User: The target is a bacterial toxin 43 domain-containing protein from Burkholderiaceae.

Target sequence: MLPRPAAPTFSGSGPVPGVIAITDSTSVGALKNYYPSGGGIEFVYDPTTNTFAVGAPKVGLFDGSPHQKLAQSIGANDQNIVGGTFSRAADGSIATTENSGHYGQNWTPQIANQFQKWLSDRVGVPVNHQPWGSK

Starting minibinder: EALAIVEAMFAGRMSREEAMRRLDALDRRGRITNREKDEIYRLLIERGLYAEFRRTAEAYKRRRRAR

A model of the two together, with the target as the first chain:
């Protein structure tokens, strides 16, 4: 591996409207109370820094994809980011998919296991992660 | 809607200027969901059209500002 120290994913970033961002050191209260309406909402996860962002940031079609905007909001680059969709069940559990136009191909079983464990530990609820197959 | 416009443009059934104008109008009205935007970019990446789409869109944005 050619390690460049991971750029601080949140240092220097201000809040992005419509985005909840979580690291190992942030409060998780907003995420615990987040029940987005409709189907799933977009998220990204940087497995090298345990940084997670979810939400519906405003991004014009000609400026990039929503997953790309989420990755930018946490200071990540495209190489190491995974993405998908996030929803909440009525029992409080989290459901996630790997459905991302930019970042869905970056998932591995190892990253999926790390993500599922990390997010469930941070939020305190089960995370039901579905590999490819959701639309 | 928006995906079909992108496909028509690259198939030669719609000019780039008309496609950009229609996509811009849909996006400004909030008619393109974030999920559909991700699907469009997935198609562009899979077919090797991402760079061409970005170039086309950037050129349109410059012309739109000059209007």

All structures here are generated by a model, and the effects on binding are predicted from those interfaces rather than measured.

The first trial is Y50→E, in the binder's fourth helix. What does it do?

Model: It gives a predicted gain and becomes the template. Y50 only grazes the target's Q68 and H102, whereas E50 hydrogen-bonds to H102. The binder's F53 also picks up contact with target L61. A carboxylate probably makes a better partner for the histidine than a loosely placed ring.

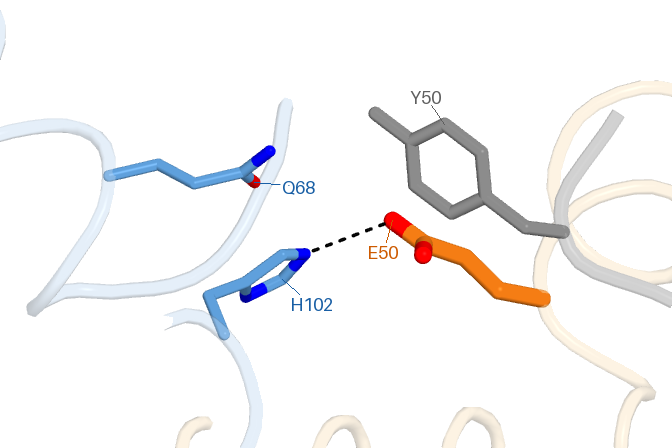
Y50→E beside target Q68 and H102, with the old side chain gray, the new one orange and target residues blue. Only one of the repeated predictions is pictured each time, with dashes for its possible hydrogen bonds; only those that persist from model to model count as bonds in the text.

User: What about N34→L, in the third helix?

Model: Predicted affinity is lower, so N34 stays. The asparagine hydrogen-bonds to the backbone of target P57 and rests against P66. Leucine lies against A56, P57 and P66 but cannot form that bond, and the added packing apparently does not compensate.

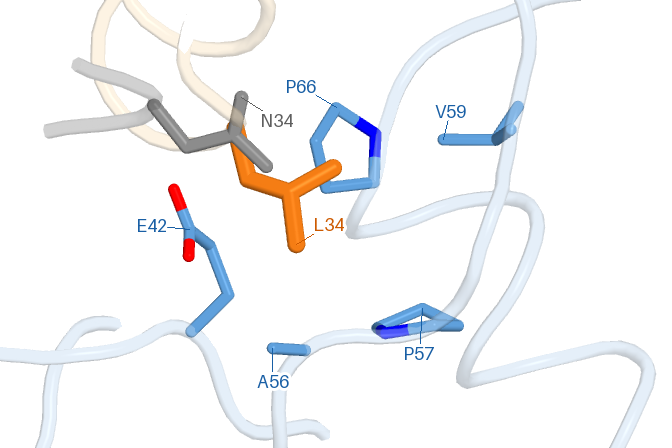
N34→L with target A56, P57 and P66.

User: And K37→F together with F53→V?

Model: The pair is a large predicted loss and is dropped. In the template, K37 hydrogen-bonds to the backbone of target V59 and lies along L61 and P66, while F53 covers target L61 and F62. The variant cannot be placed reliably on the target, so its contacts are unknown and neither mutation can be singled out.

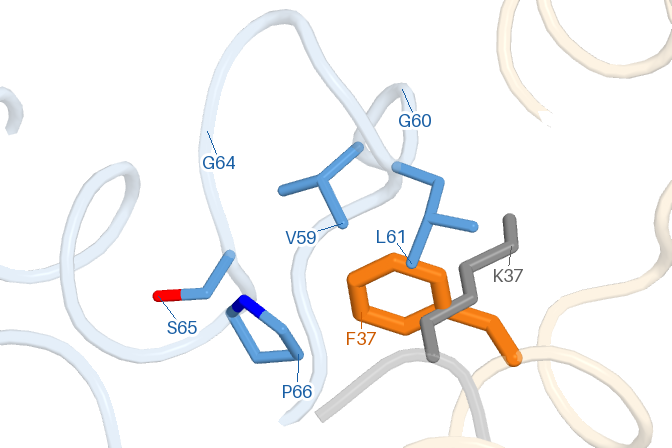
K37→F with target V59, L61 and P66.

User: How does F53→Q do by itself?

Model: It ranks far lower, and F53 is retained. Glutamine gives up the ring's packing on target L61 and only brushes F62, and the binder's L23 loses F62 as well. A polar amide seems a poor cover for this hydrophobic patch.

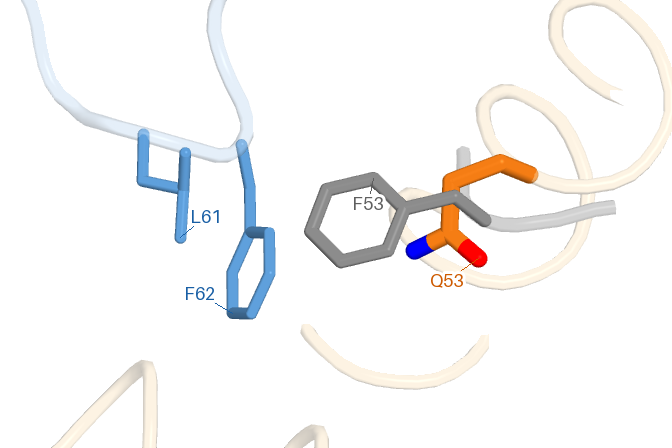
F53→Q beside target L61 and F62.

User: Leucine is hydrophobic. What happens with F53→L?

Model: This too is expected to reduce affinity sharply, leaving the template unchanged. L53 has no persistent contact with the target, and the binder's Y60 comes away from target F62, although binder D38 gains a hydrogen bond to the H67 backbone. Taken with the glutamine result, this suggests that position 53 needs the reach and broad face of the ring, beyond simple hydrophobicity.

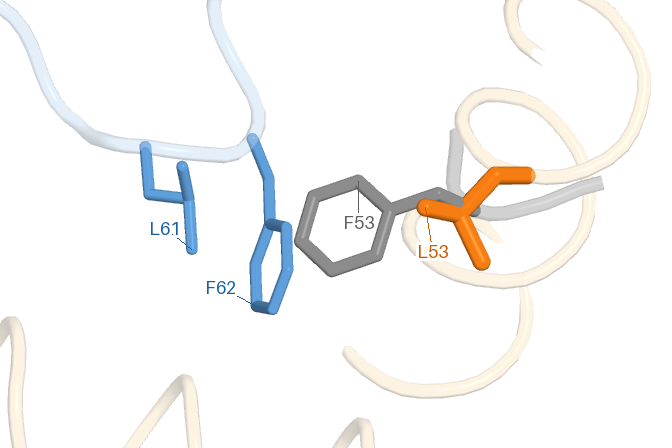
F53→L beside target L61 and F62.

User: Back in the third helix, what does R42→P do?

Model: It is computed to be highly unfavorable and is discarded. The binder's R42 hydrogen-bonds to target N99 and leans on G101. Proline touches G101 and H102 but loses the bond, and binder I32 replaces I40 against target L61. Proline also lacks the backbone NH that a helix uses, so distortion may add to the cost.

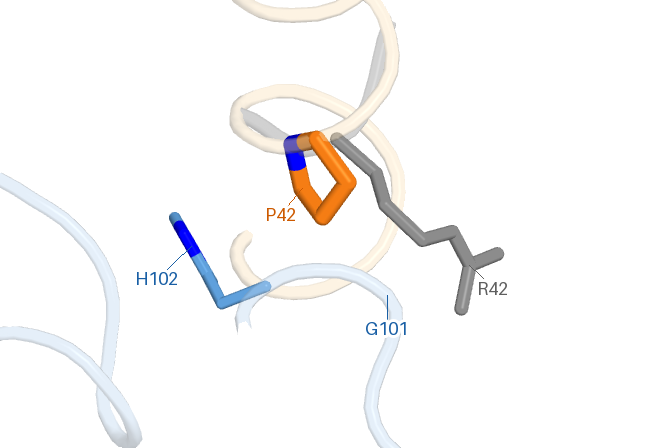
R42→P near target G101 and H102, with the old binder superimposed on the new pose.

User: What if R35→M is combined with F53→L?

Model: The combination ranks lower than the template and is not kept. R35 hydrogen-bonds to the backbone of target G40. Methionine instead packs against G40, I41, E42 and T85, with a backbone hydrogen bond to E42. L53 again makes no lasting contact, and binder L23 and Y60 both lose target F62. The predicted loss is smaller than for F53→L alone, which hints that M35 offsets some of it.

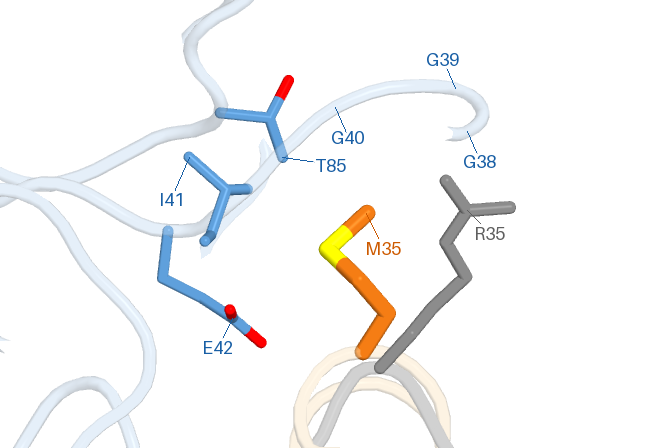
R35→M with target G40, I41, E42 and T85.

User: How about R54→S with Y60→M, both in the fourth helix?

Model: Together they bring a predicted loss, so neither is adopted. Serine lacks the hydrogen bond that R54 makes to target Q68. M60 still sits against target F62, as the tyrosine does, but binder L23 slips off F62 while D27 gains contact with target G60. The cost could come from either mutation.

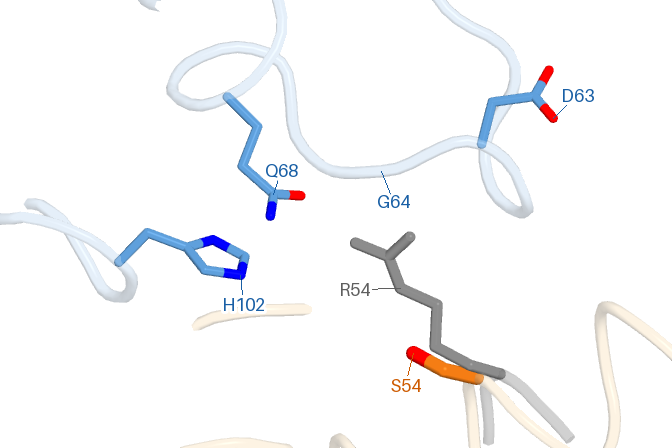
R54→S near target D63, G64, Q68 and H102.

User: D27→E, in the second helix, keeps the charge. How does it fare?

Model: Predicted affinity is much lower, and D27 stays. The aspartate hydrogen-bonds to the backbone of target L61, while the glutamate variant has no trustworthy bound arrangement to inspect. One extra methylene may spoil the geometry of that bond, though there are no new contacts to confirm this.

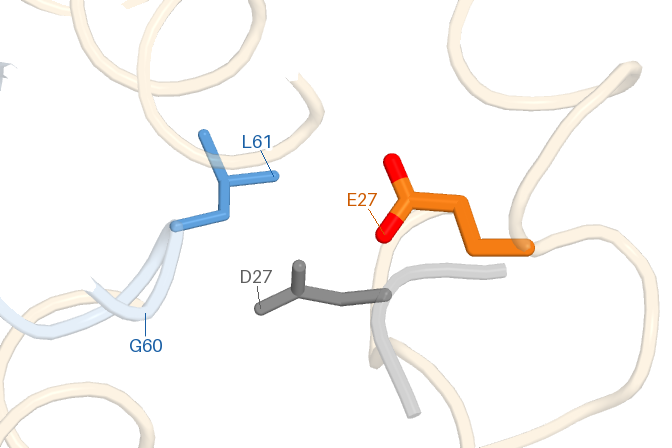
D27→E near target G60 and L61, with the variant overlaid on the template's pose.

User: And D24→A, one turn earlier?

Model: It is computed to be about neutral, so the template keeps D24. Both side chains rest against target F62. That contact does not appear to need the carboxylate.

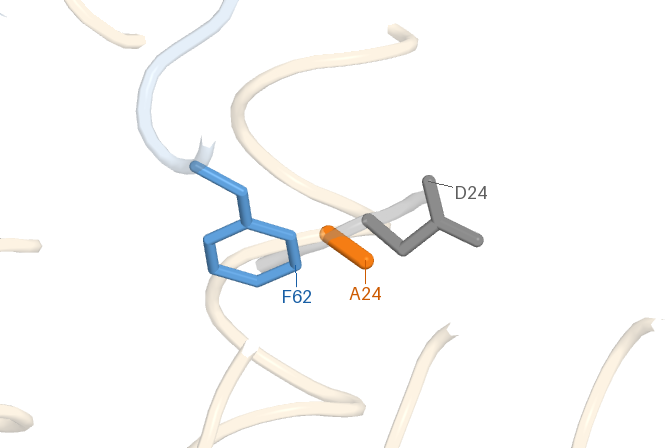
D24→A beside target F62.

User: What comes of M20→N with E50→K?

Model: The pair is expected to reduce affinity greatly and is set aside. In the template, M20 packs against target F62 and E50 hydrogen-bonds to H102. The mutations make the first polar and reverse the charge of the second. Either could matter, but the variant's placement is too uncertain to show what becomes of those contacts.

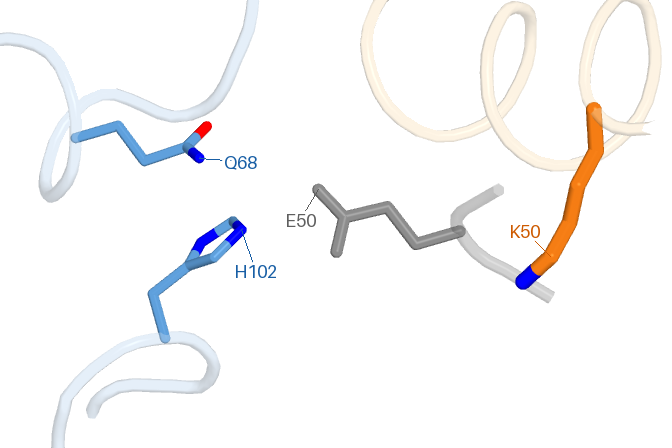
E50→K near target Q68 and H102, with the variant overlaid on the template's pose.

User: What does E50→L do alone?

Model: It ranks lower, so E50 remains. Leucine merely skims target H102, with no hydrogen bond, and binder F53 loses target L61. This resembles the original tyrosine and supports the idea that a polar bond to H102 is what helps here.

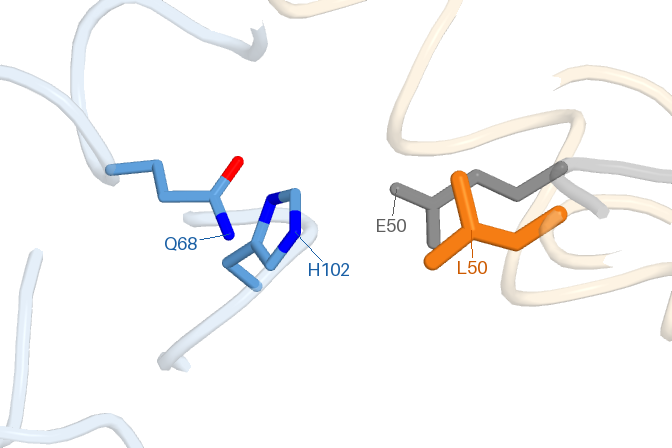
E50→L beside target Q68 and H102.

User: How about R42→K with E46→N, in the third helix?

Model: This is a large predicted gain, and both mutations enter the template. K42 keeps the arginine's hydrogen bond to target N99 and its contact with G101. It also packs on K135 and hydrogen-bonds to the backbone of G133 and K135, at the target's C-terminal end. E46 has no stable target contact, and N46 just reaches K135. Binder R35 also comes against target E42. The lysine's new bonds are a plausible cause, but this trial cannot separate the two mutations.

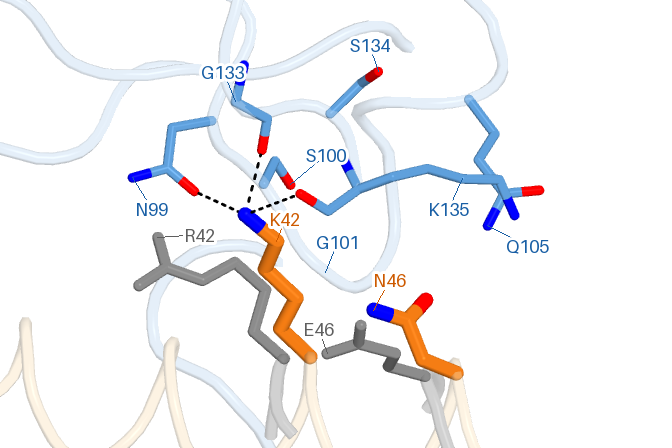
R42→K and E46→N with target N99, G101, G133 and K135.

User: What about R35→I?

Model: It is expected to enhance affinity and is carried forward. In this template, R35 forms a salt bridge with target E42. Isoleucine gives that up, but still packs against E42 and makes a backbone hydrogen bond to it. Binder D38 gains contact with target P66 and a bond to the H67 backbone, while R54 loses its bond to Q68. As with methionine, a nonpolar side chain may let this part of the helix settle against the target's strand.

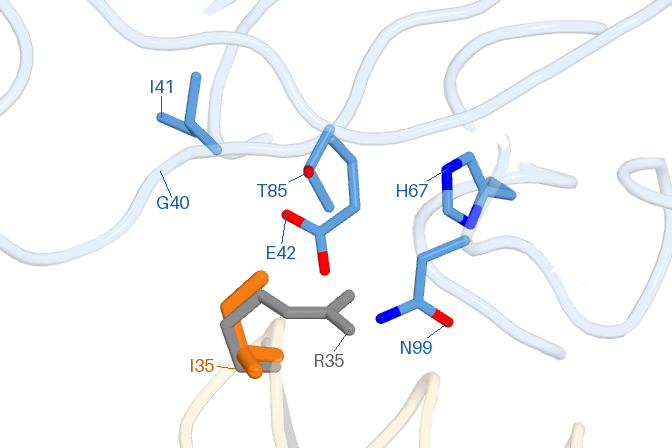
R35→I with target G40, I41, E42 and T85.

User: What happens if two binder lysines change, K42→R and K61→R?

Model: Predicted affinity is lower, and both lysines stay. R61 does what K61 does, packing on target F62 and forming a salt bridge with D63. R42 keeps only G101, losing the lysine's bonds to target N99, G133 and K135, and binder E39 loses its own bond to N99. The contacts point toward position 42, though both mutations are present.

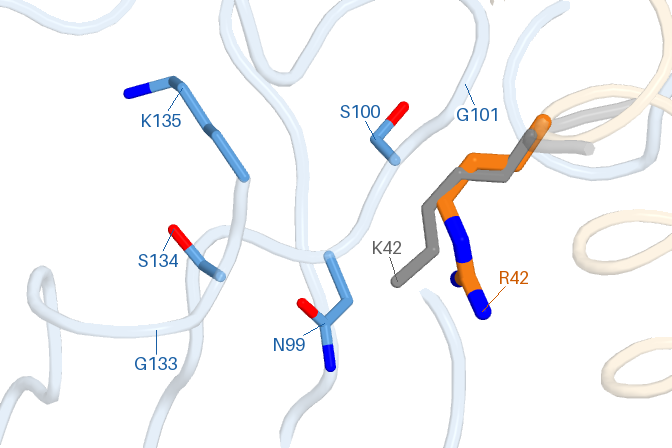
K42→R with target N99, G101, G133 and K135.

User: And R28→A, in the second helix?

Model: The ranking is essentially unchanged, and so is the template. Neither residue has a sustained contact with the target. Binder R54 regains its hydrogen bond to target Q68, with no evident benefit.

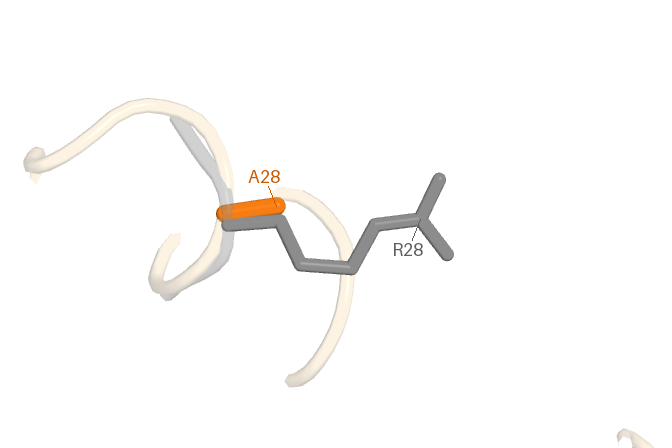
R28→A, with no target residue near enough to be drawn.

User: How does I45→E do with E50→Y?

Model: The pair is computed to be unfavorable and is not taken up. E45 keeps the isoleucine's contacts with target G101 and H102 and adds a hydrogen bond to H102. Y50 loses the glutamate's bond to that histidine, instead packing on target P5 and H102 and bonding to Q68. Binder Y41 loses H102, and F53 loses L61. Moving the carboxylate apparently fails to reproduce the fit, but I45→E is not tested alone.

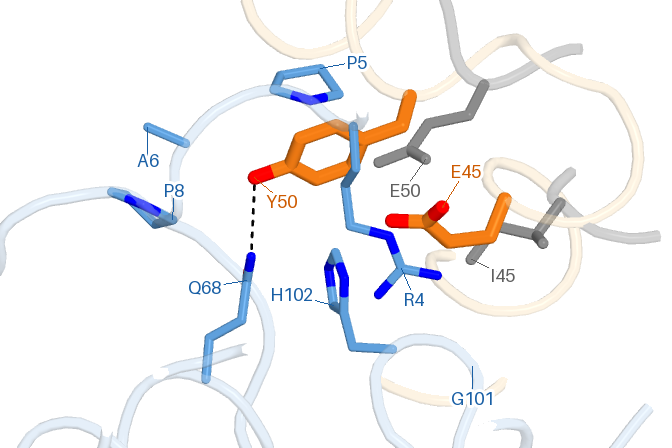
I45→E and E50→Y with target P5, Q68, G101 and H102.

User: What does K42→R do by itself?

Model: It ranks far lower, so K42 is kept. Arginine bonds to target N99 and lies against S100 and G101, but the lysine's contacts with G133 and K135 disappear. Binder E39 again loses N99, while R54 regains Q68. Lysine's compact ammonium group probably fits among these backbone groups better than the broad guanidinium does. Since N46 is present in both designs, this isolates the predicted advantage of lysine. The milder loss when K61→R accompanies it is not explained by the contacts.

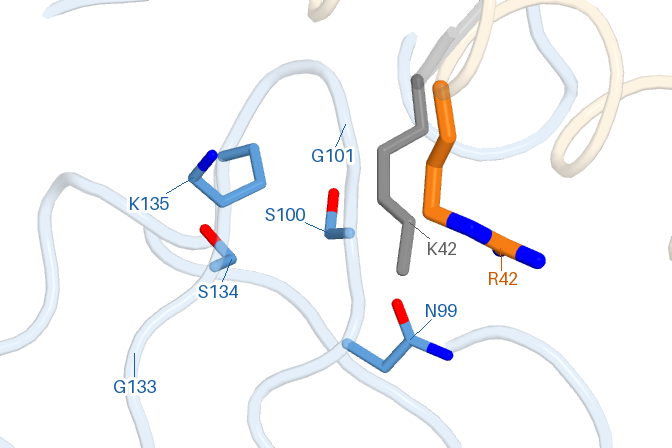
K42→R with target N99, S100, G101, G133 and K135.

User: Which design is best overall?

Model: The one carrying R35→I, R42→K, E46→N and Y50→E. It ranks far higher than the starting design, and its interface is predicted with confidence.

Final sequence: EALAIVEAMFAGRMSREEAMRRLDALDRRGRITNIEKDEIYKLLINRGLEAEFRRTAEAYKRRRRAR

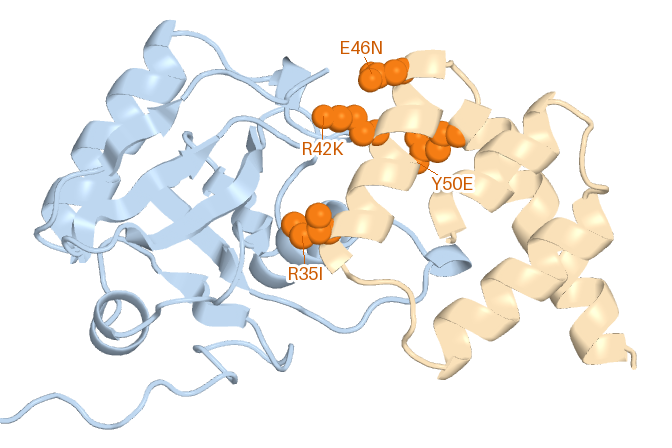
The final complex, with the target pale blue, the binder pale orange and the side chains that differ from the start as orange spheres.

User: What does this target want from a binder?

Model: The predictions favor a hydrophobic cover over target L61 and F62, with the ring of binder F53 supported by M20, L23, I40, A57 and Y60. Around it, they favor well-placed hydrogen bonds to the target's backbone: binder D27 to L61, N34 to P57 and K37 to V59. Binder D38 and Y41 also bond to the target in this region and K61 pairs with D63, though those residues are not tested individually.

At the target's loops, the preference is for lysine at binder position 42, reaching N99, G133 and K135, and glutamate at 50, bonding to H102. Isoleucine at 35 is favored over arginine beside target E42, while positions 24 and 28 tolerate alanine.

The predictions argue against smaller or polar side chains at 53, proline or arginine at 42, and leucine in place of the hydrogen-bonding residues at 34 and 50. Keeping the charge is no safeguard: D27→E and K42→R are both large predicted losses, which suggests that length and shape matter as well.